User: Which surface of this Rhodobacterales arsenate reductase does the 63-residue minibinder cover?

The target: MELTITDQLAALAHPNRLDLFRLLMRRFPDFVPAGEISRSLDLKANTASTYLGHLRQAGLISQQRQGASLRYQANVEAMTALMGTLLGGCCQNRPDVCLAAQPQGDVTMSKQVPFNVLFICTGNSARSILAEAILNQLGNGKFRAFSAGATPGNGPRPEVLSLLTAKGYDTSYLSSQSIDEFADLAPDMDFVFTVCDHAANEVCPTLPGQPMSAHWGLPDPASVEGTEAEKNLAFQQTYGLLLNRLKAFVALPFETLDKMSLQHQLDDIGRAKPGPDTTTHSLNTPLTD

The starting binder: MADESEQERALRISAKRSAKSKSSEDYFRRRVKKIMRILDLADDDTFDELYARYLAILEELRA

The predicted pose of the binder on its target:
Amino acid sequence: MELTITDQLAALAHPNRLDLFRLLMRRFPDFVPAGEISRSLDLKANTASTYLGHLRQAGLISQQRQGASLRYQANVEAMTALMGTLLGGCCQNRPDVCLAAQPQGDVTMSKQVPFNVLFICTGNSARSILAEAILNQLGNGKFRAFSAGATPGNGPRPEVLSLLTAKGYDTSYLSSQSIDEFADLAPDMDFVFTVCDHAANEVCPTLPGQPMSAHWGLPDPASVEGTEAEKNLAFQQTYGLLLNRLKAFVALPFETLDKMSLQHQLDDIGRAKPGPDTTTHSLNTPLTD
Amino acid sequence: MADESEQERALRISAKRSAKSKSSEDYFRRRVKKIMRILDLADDDTFDELYARYLAILEELRA
Repeated sequence: MELTITDQLAALAHPNRLDLFRLLMRRFPDFVPAGEISRSLDLKANTASTYLGHLRQAGLISQQRQGASLRYQANVEAMTALMGTLLGGCCQNRPDVCLAAQPQGDVTMSKQVPFNVLFICTGNSARSILAEAILNQLGNGKFRAFSAGATPGNGPRPEVLSLLTAKGYDTSYLSSQSIDEFADLAPDMDFVFTVCDHAANEVCPTLPGQPMSAHWGLPDPASVEGTEAEKNLAFQQTYGLLLNRLKAFVALPFETLDKMSLQHQLDDIGRAKPGPDTTTHSLNTPLTD
Repeated sequence: MADESEQERALRISAKRSAKSKSSEDYFRRRVKKIMRILDLADDDTFDELYARYLAILEELRA
């Protein structure tokens, strides 16, 4: 081990470095460009670069070069080792320390169905609405899906409602709401997914039930420029990607998979990228009428 | 099932944001149906009662 645990603690002992590290944890498994990090934290570029250097030297984050761009990812294995060292021998099963820091770690999901799932994006108007509708239908009673936004607008986009209606989904209950409003009302959540990068960068919601979380960022279909056909295609492509991810999600063996393995599978689903054109000219993409 | 106190609280939390914006009847109906899903309520008669109460709260907040 090249670095001591005390070096890692020292690297985190600064408000802005801690915030930066926590942002990368929320964006895991993504590699986040340095410019996006500095803008999200309202830091000057050279200041952000210095903080990233400290965290990287401590082994708490990884760097990847993609062309001229430097991108960063939280080192979850390093964080696991740090927490293991801090909790080893000092916890003694104190509920005020161990319970808050150590869930029922390697045990399986013990909750009876349905599992409660929240999808978060910025506006709660497109991506999170699609995910909510898809999972509610695809889950066949095993899941109850909801959605919320960091800064919600006036409701689901007409393009989204039209697409879902054409595919045979019930859209009558789809609406936009803030994360805070939802958290005040919500039952315990079992899973929380951020489906846009901006929401993961800006929001760290506290939700009842201590849900498992993952980042499933998607491009904004509403930002696509072009003909009406190209704009429509963007929404169809977003739908197809979410459908494929949620099919993989509902197929997981929740009854037998331990939570650490389940977390790994959730992160892998978020990493999954469609192959080129595999869904645009093929009827192999599952569509519901 | 959420009791009447939980139902009232849920309607008021949602109505506070809705009272600050110009919204359609379709928007309000969607909000009430969402609240019913959060509270695990499914009855059509419950929807009509909650929707009427939601509109009353909106009028109260806008006064």

Advisor: Its first two helices cover a hydrophobic patch (F146, F182, L185), nearby acids (E132, E181, D184) and loops around G153 and T171 to S176. Residues numbered above 100 here are the target's, and the rest are the binder's. All structures and effects come from computation, with no experiment behind them.

User: What does I13H+R17K+R37Q do? I13 touches E181 and L185, R17 pairs with E181 and hydrogen-bonds to the G153 and S176 backbone, and R37 contacts N136, R144 and Y173.

Advisor: It is predicted to diminish binding sharply, with no reliable placement. Lysine keeps the charge but lacks arginine's forked hydrogen-bonding tip, which may be one cause. The starting binder remains the working design.

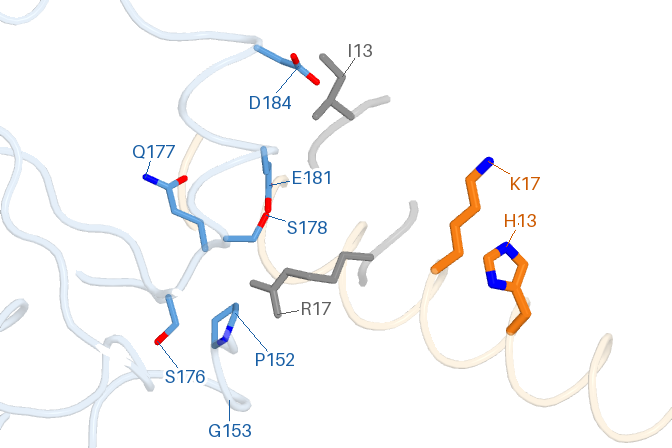
R17K and I13H overlaid on the starting pose near G153, S176 and E181, with old side chains gray, new ones orange and target residues blue. Here and below, any dashes link polar atoms that lie close in one sampled model; the text follows the consensus of the predictions, so the two can differ.

User: And Y27F+R30L+D40P? Y27 rests against N154 and D40 against R144, while R30 touches L161 and bonds to the T171 and L174 backbone.

Advisor: The calculation strongly disfavors it and leaves its position uncertain. Leucine's side chain cannot donate R30's hydrogen bonds, though the other substitutions may share the blame.

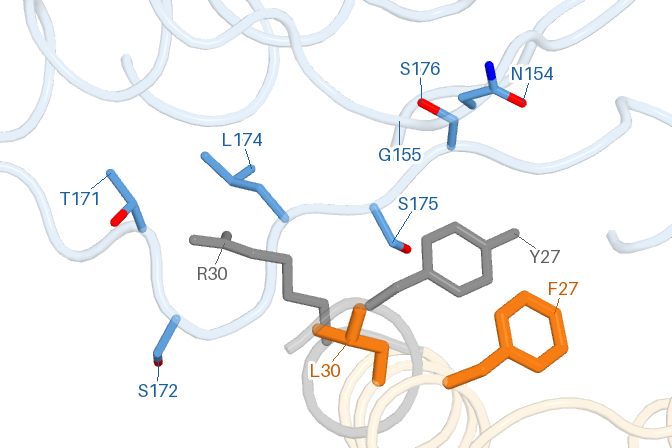
R30L and Y27F near N154, T171 and L174.

User: How about R9Y+R17D+K33E? R9 bonds to the D184 backbone, R17 bridges to E181, and K33 lies along S172 and Y173.

Advisor: This mutant underperforms badly in silico, without a trustworthy pose. Trading positive residues for acids and a tyrosine probably suits this acidic surface poorly.

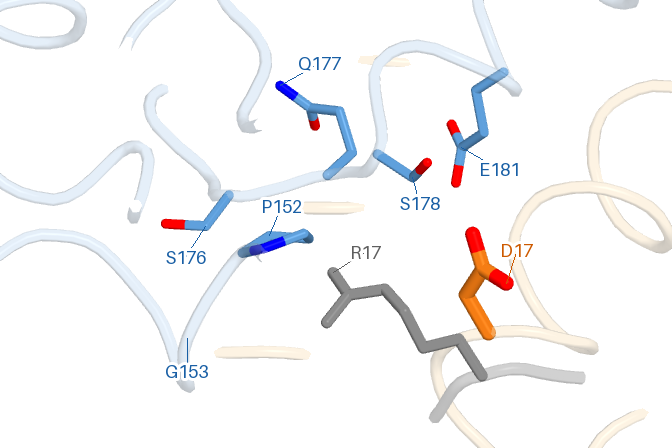
R17D near G153, S176 and E181.

User: What about I13K+K33R+I38V? I13 touches E181 and L185, K33 touches Y173, and I38 nestles among F146, F182 and L185.

Advisor: It is predicted to bind more weakly. K13 pairs with D184, and R33 and V38 keep similar neighbors, but hydrogen bonds from R9 to D184 and R31 to S175 disappear, as does residue 38's backbone bond to R144. Those losses may outweigh the gains.

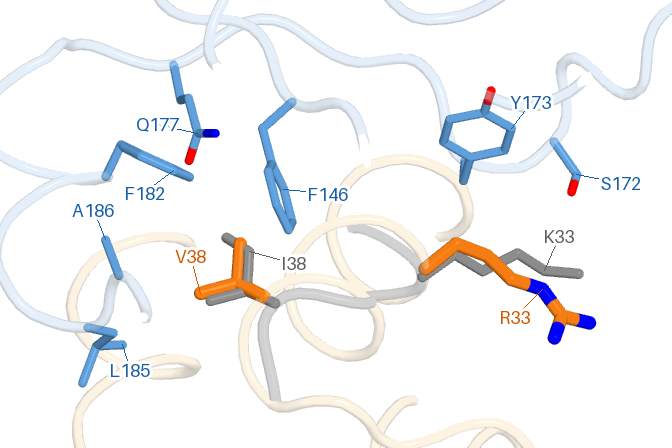
I38V and K33R near F146, Y173, F182 and L185.

User: And R31L+K34R+I38M? R31 bonds to S175 and S176 and pairs with E181, K34 pairs with E132, and I38 fills the hydrophobic patch.

Advisor: A large drop in binding is predicted. L31 merely rests against S175, M38 exchanges L185 for A186, and R34 pairs with E181 while R17 loses that salt bridge. Disruption of this polar network is a plausible cause.

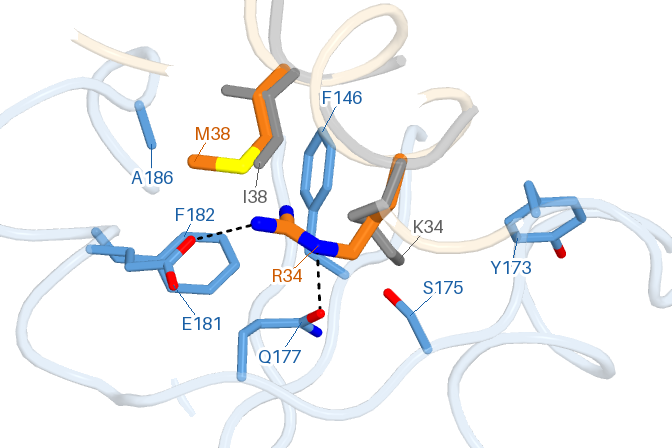
I38M and K34R near F146, Q177, E181 and F182.

User: What happens with Q7I+I13K+K34Q? Q7 has no lasting contact, I13 touches E181 and L185, and K34 pairs with E132.

Advisor: It is predicted to boost binding and becomes the working design. Q34 hydrogen-bonds to E132 and the Y173 backbone, K13 bonds to the D180 backbone, and R9 gains a salt bridge to D184, while I7 makes no lasting contact. Glutamine's ability to both donate and accept hydrogen bonds may help. I13K also appeared in a losing mutant, so it does not guarantee a gain.

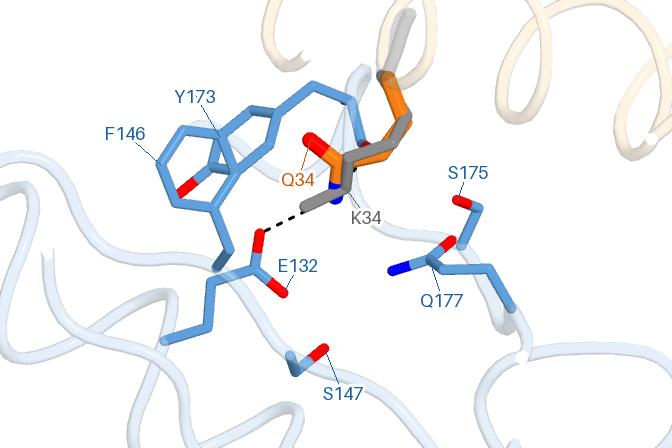
K34Q near E132, Y173 and S175.

User: From there, what about E6Q+R9K+A10P? E6 and R9 touch L185, R9 pairs with D184, and A10 grazes L185.

Advisor: The mutant is heavily disfavored by the calculation and has no dependable pose. Proline lacks the backbone NH a helix needs, so it may distort helix 1.

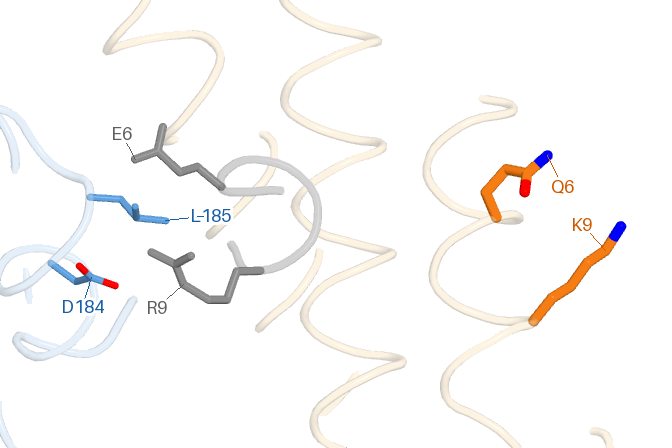
R9K and E6Q overlaid on the working design's pose, near D184 and L185.

User: And K20E+R37H+L39A? K20 has no stable partner, and L39 touches L185. R37 now pairs with E132, bonds to the A145 backbone and touches F146 and Y173.

Advisor: This one outperforms the working design in silico and replaces it. H37 gives up E132 but keeps the other contacts and adds a backbone bond to R144, so a compact ring seems to suit that aromatic spot. E20 has no stable partner, A39 only skims L185, and K13 takes over D184 from R9. No substitution can be credited alone.

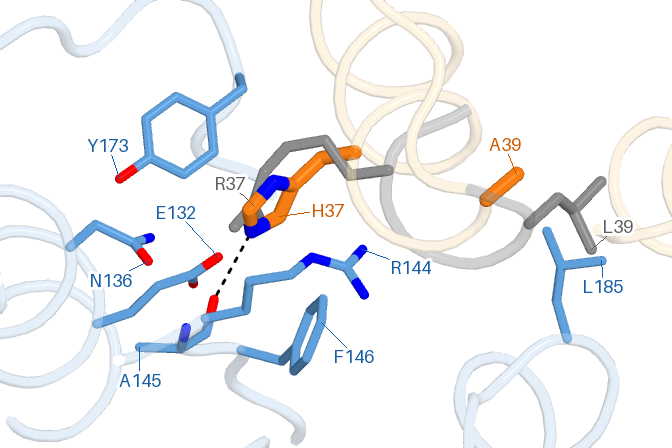
R37H and L39A near R144, A145, F146, Y173 and L185.

User: What does A2P+Y27L+I38V do? A2 touches L185, Y27 touches N154, and I38 sits in the hydrophobic patch.

Advisor: Predicted binding is essentially unchanged, so the working design stays. The new side chains keep the same neighbors, while R31 shifts its hydrogen bonding from S175 and S176 to N154. Position 27 apparently need not be aromatic.

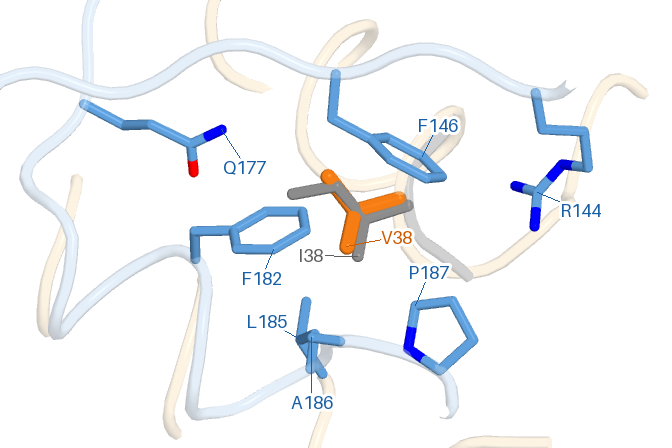
I38V near F146, F182 and L185.

User: How about Y27W+R30S+A39F? Y27 meets N154, R30 holds the T171 and L174 backbone, and A39 brushes L185.

Advisor: It is predicted to bind far more weakly. The binder shifts, S30 makes no lasting contact, W27 only grazes S176, and F39 gains nothing at L185. Serine is probably too short to replace arginine's grip on the loop.

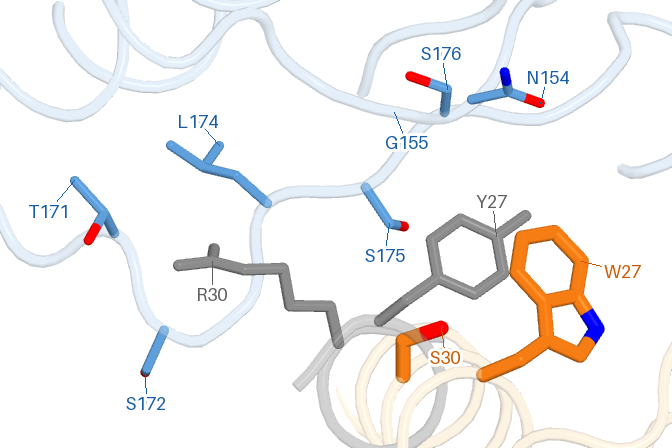
R30S and Y27W near N154, T171, L174 and S176.

User: And Y27A+R30Q+K33P? These residues touch N154, the T171 to L174 loop and Y173, respectively.

Advisor: The calculation disfavors it by a wide margin and cannot place it reliably. Glutamine lacks arginine's reach and charge, but proline within helix 2 could be just as damaging.

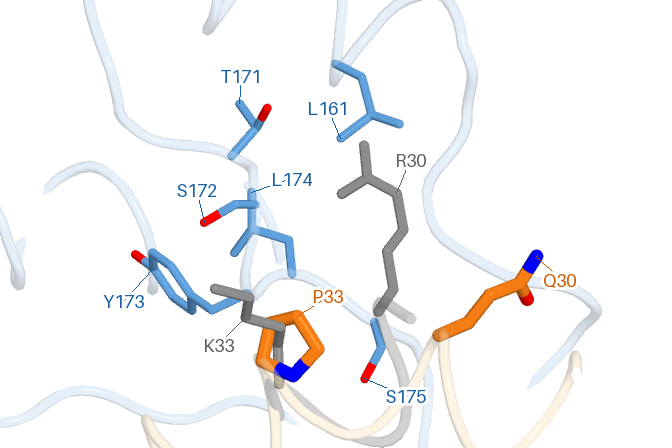
R30Q and K33P near L161, T171, Y173 and L174.

User: What about Y27L+H37K+I38M? Y27 touches N154, H37 lies against F146 and Y173, and I38 against F146, F182 and L185.

Advisor: It underperforms in silico. The substituted positions keep their contacts, and K37 even adds a salt bridge to E132. R31 lets go of S175 and S176, but it also did so in the neutral mutant, so the contacts don't explain this result.

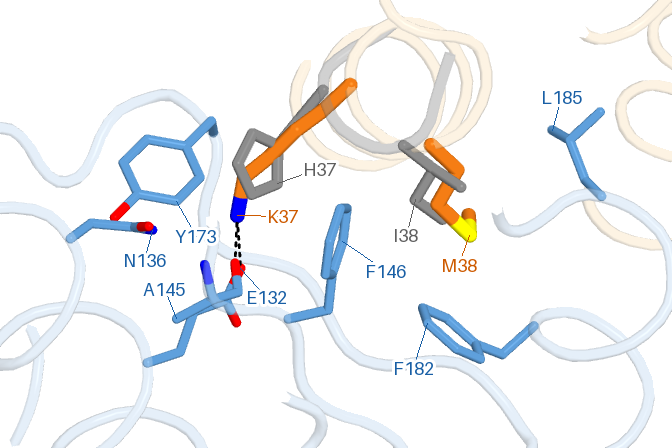
H37K and I38M near E132, F146, Y173 and F182.

User: And Y27F+R31V+I38H? Y27 meets N154, R31 bonds to S175 and S176, and I38 occupies the hydrophobic patch.

Advisor: This is predicted to diminish binding greatly, leaving no credible pose. Valine's side chain cannot hydrogen-bond, and polar histidine is probably a poor match for that patch.

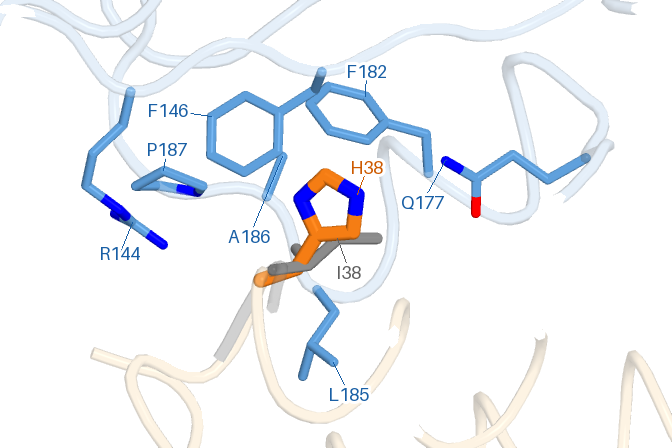
I38H overlaid on the working design's pose, near F146, F182 and L185.

User: What happens with R17E+R31G+A39L? R17 holds G153, S176 and E181, R31 holds S175 and S176, and A39 skims L185.

Advisor: Weaker binding is predicted. E17 puts a negative charge beside E181, G31 hardly reaches S175, and L39 adds little. Repulsion and lost hydrogen bonds probably both contribute.

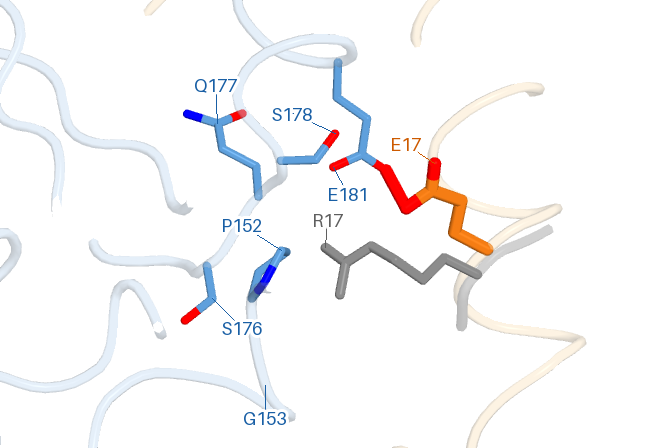
R17E near G153, S176 and E181.

User: How about I7L+K13R+R31W? I7 grazes L185, K13 touches E181 and pairs with D184, and R31 bonds to S175 and S176.

Advisor: It underperforms severely in silico. L7 settles against L185 and R13 keeps the salt bridge, but W31 leans on Q177 and E181 without arginine's hydrogen bonds. Bulk appears to be no replacement for them.

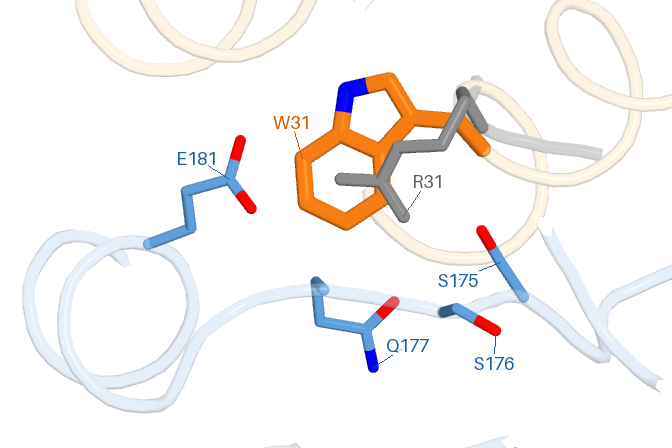
R31W near S175, S176, Q177 and E181.

User: And K13P+R17Q+R30G? K13 pairs with D184, R17 pairs with E181, and R30 grips the T171 and L174 backbone.

Advisor: The mutant is predicted to bind much more weakly, and its placement is uncertain. It removes those positive side chains and puts proline and glycine into helices, so both the contacts and the fold may suffer.

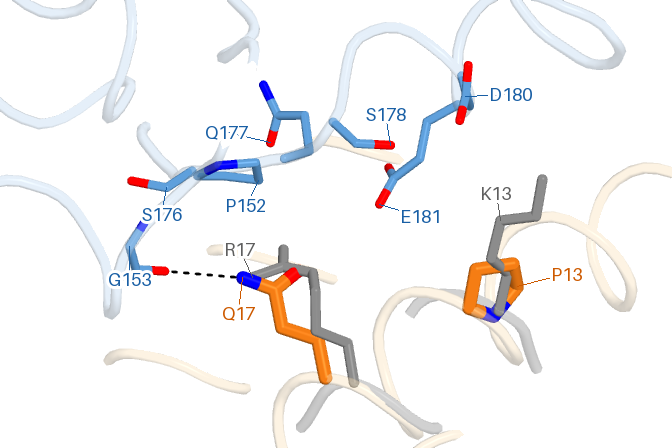
R17Q and K13P near G153, S176, D180 and E181.

User: What about E6A+R17E+Y27F? E6 brushes L185, R17 holds G153, S176 and E181, and Y27 touches N154.

Advisor: It is disfavored by the calculation. E17 has no lasting contact, F27 only skims N154, and A6 remains marginal. R31 picks up E181, which apparently cannot make up for losing R17.

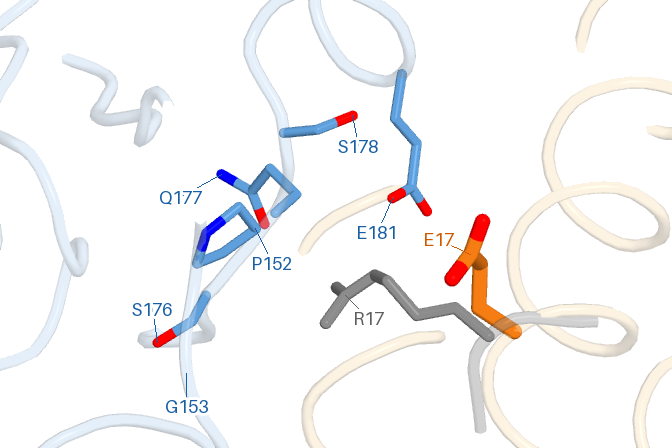
R17E near G153, S176, Q177 and E181.

User: Which design comes out best, and what does this target want?

Advisor: The best carries Q7I+I13K+K34Q and K20E+R37H+L39A. It has a confidently modelled interface and is predicted to bind more tightly than the starting binder.

Its sequence: MADESEIERALRKSAKRSAESKSSEDYFRRRVKQIMHIADLADDDTFDELYARYLAILEELRA

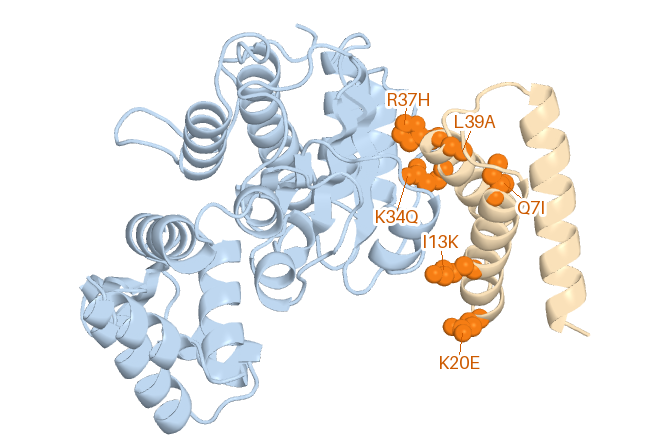
The whole final complex, with the target pale blue, the binder pale orange and side chains that differ from the start as orange spheres.

The predictions favor arginines at binder positions 17, 30 and 31, whose long side chains hydrogen-bond to the target's loops, with R17 also pairing with E181. Every mutant replacing one of them does worse, though always alongside other substitutions.

They also favor an aliphatic residue at 38 against F146, F182 and L185, where isoleucine is retained and valine can be tolerated. The best design has lysine at 13 for D184, glutamine at 34 beside S175 and Q177, and histidine at 37 against F146 and Y173. Position 27 seems to accept tyrosine or leucine against N154.

The calculations argue against an acid at 17, hydrophobic or tiny replacements at 30 and 31, methionine or histidine at 38, and proline inside the helices.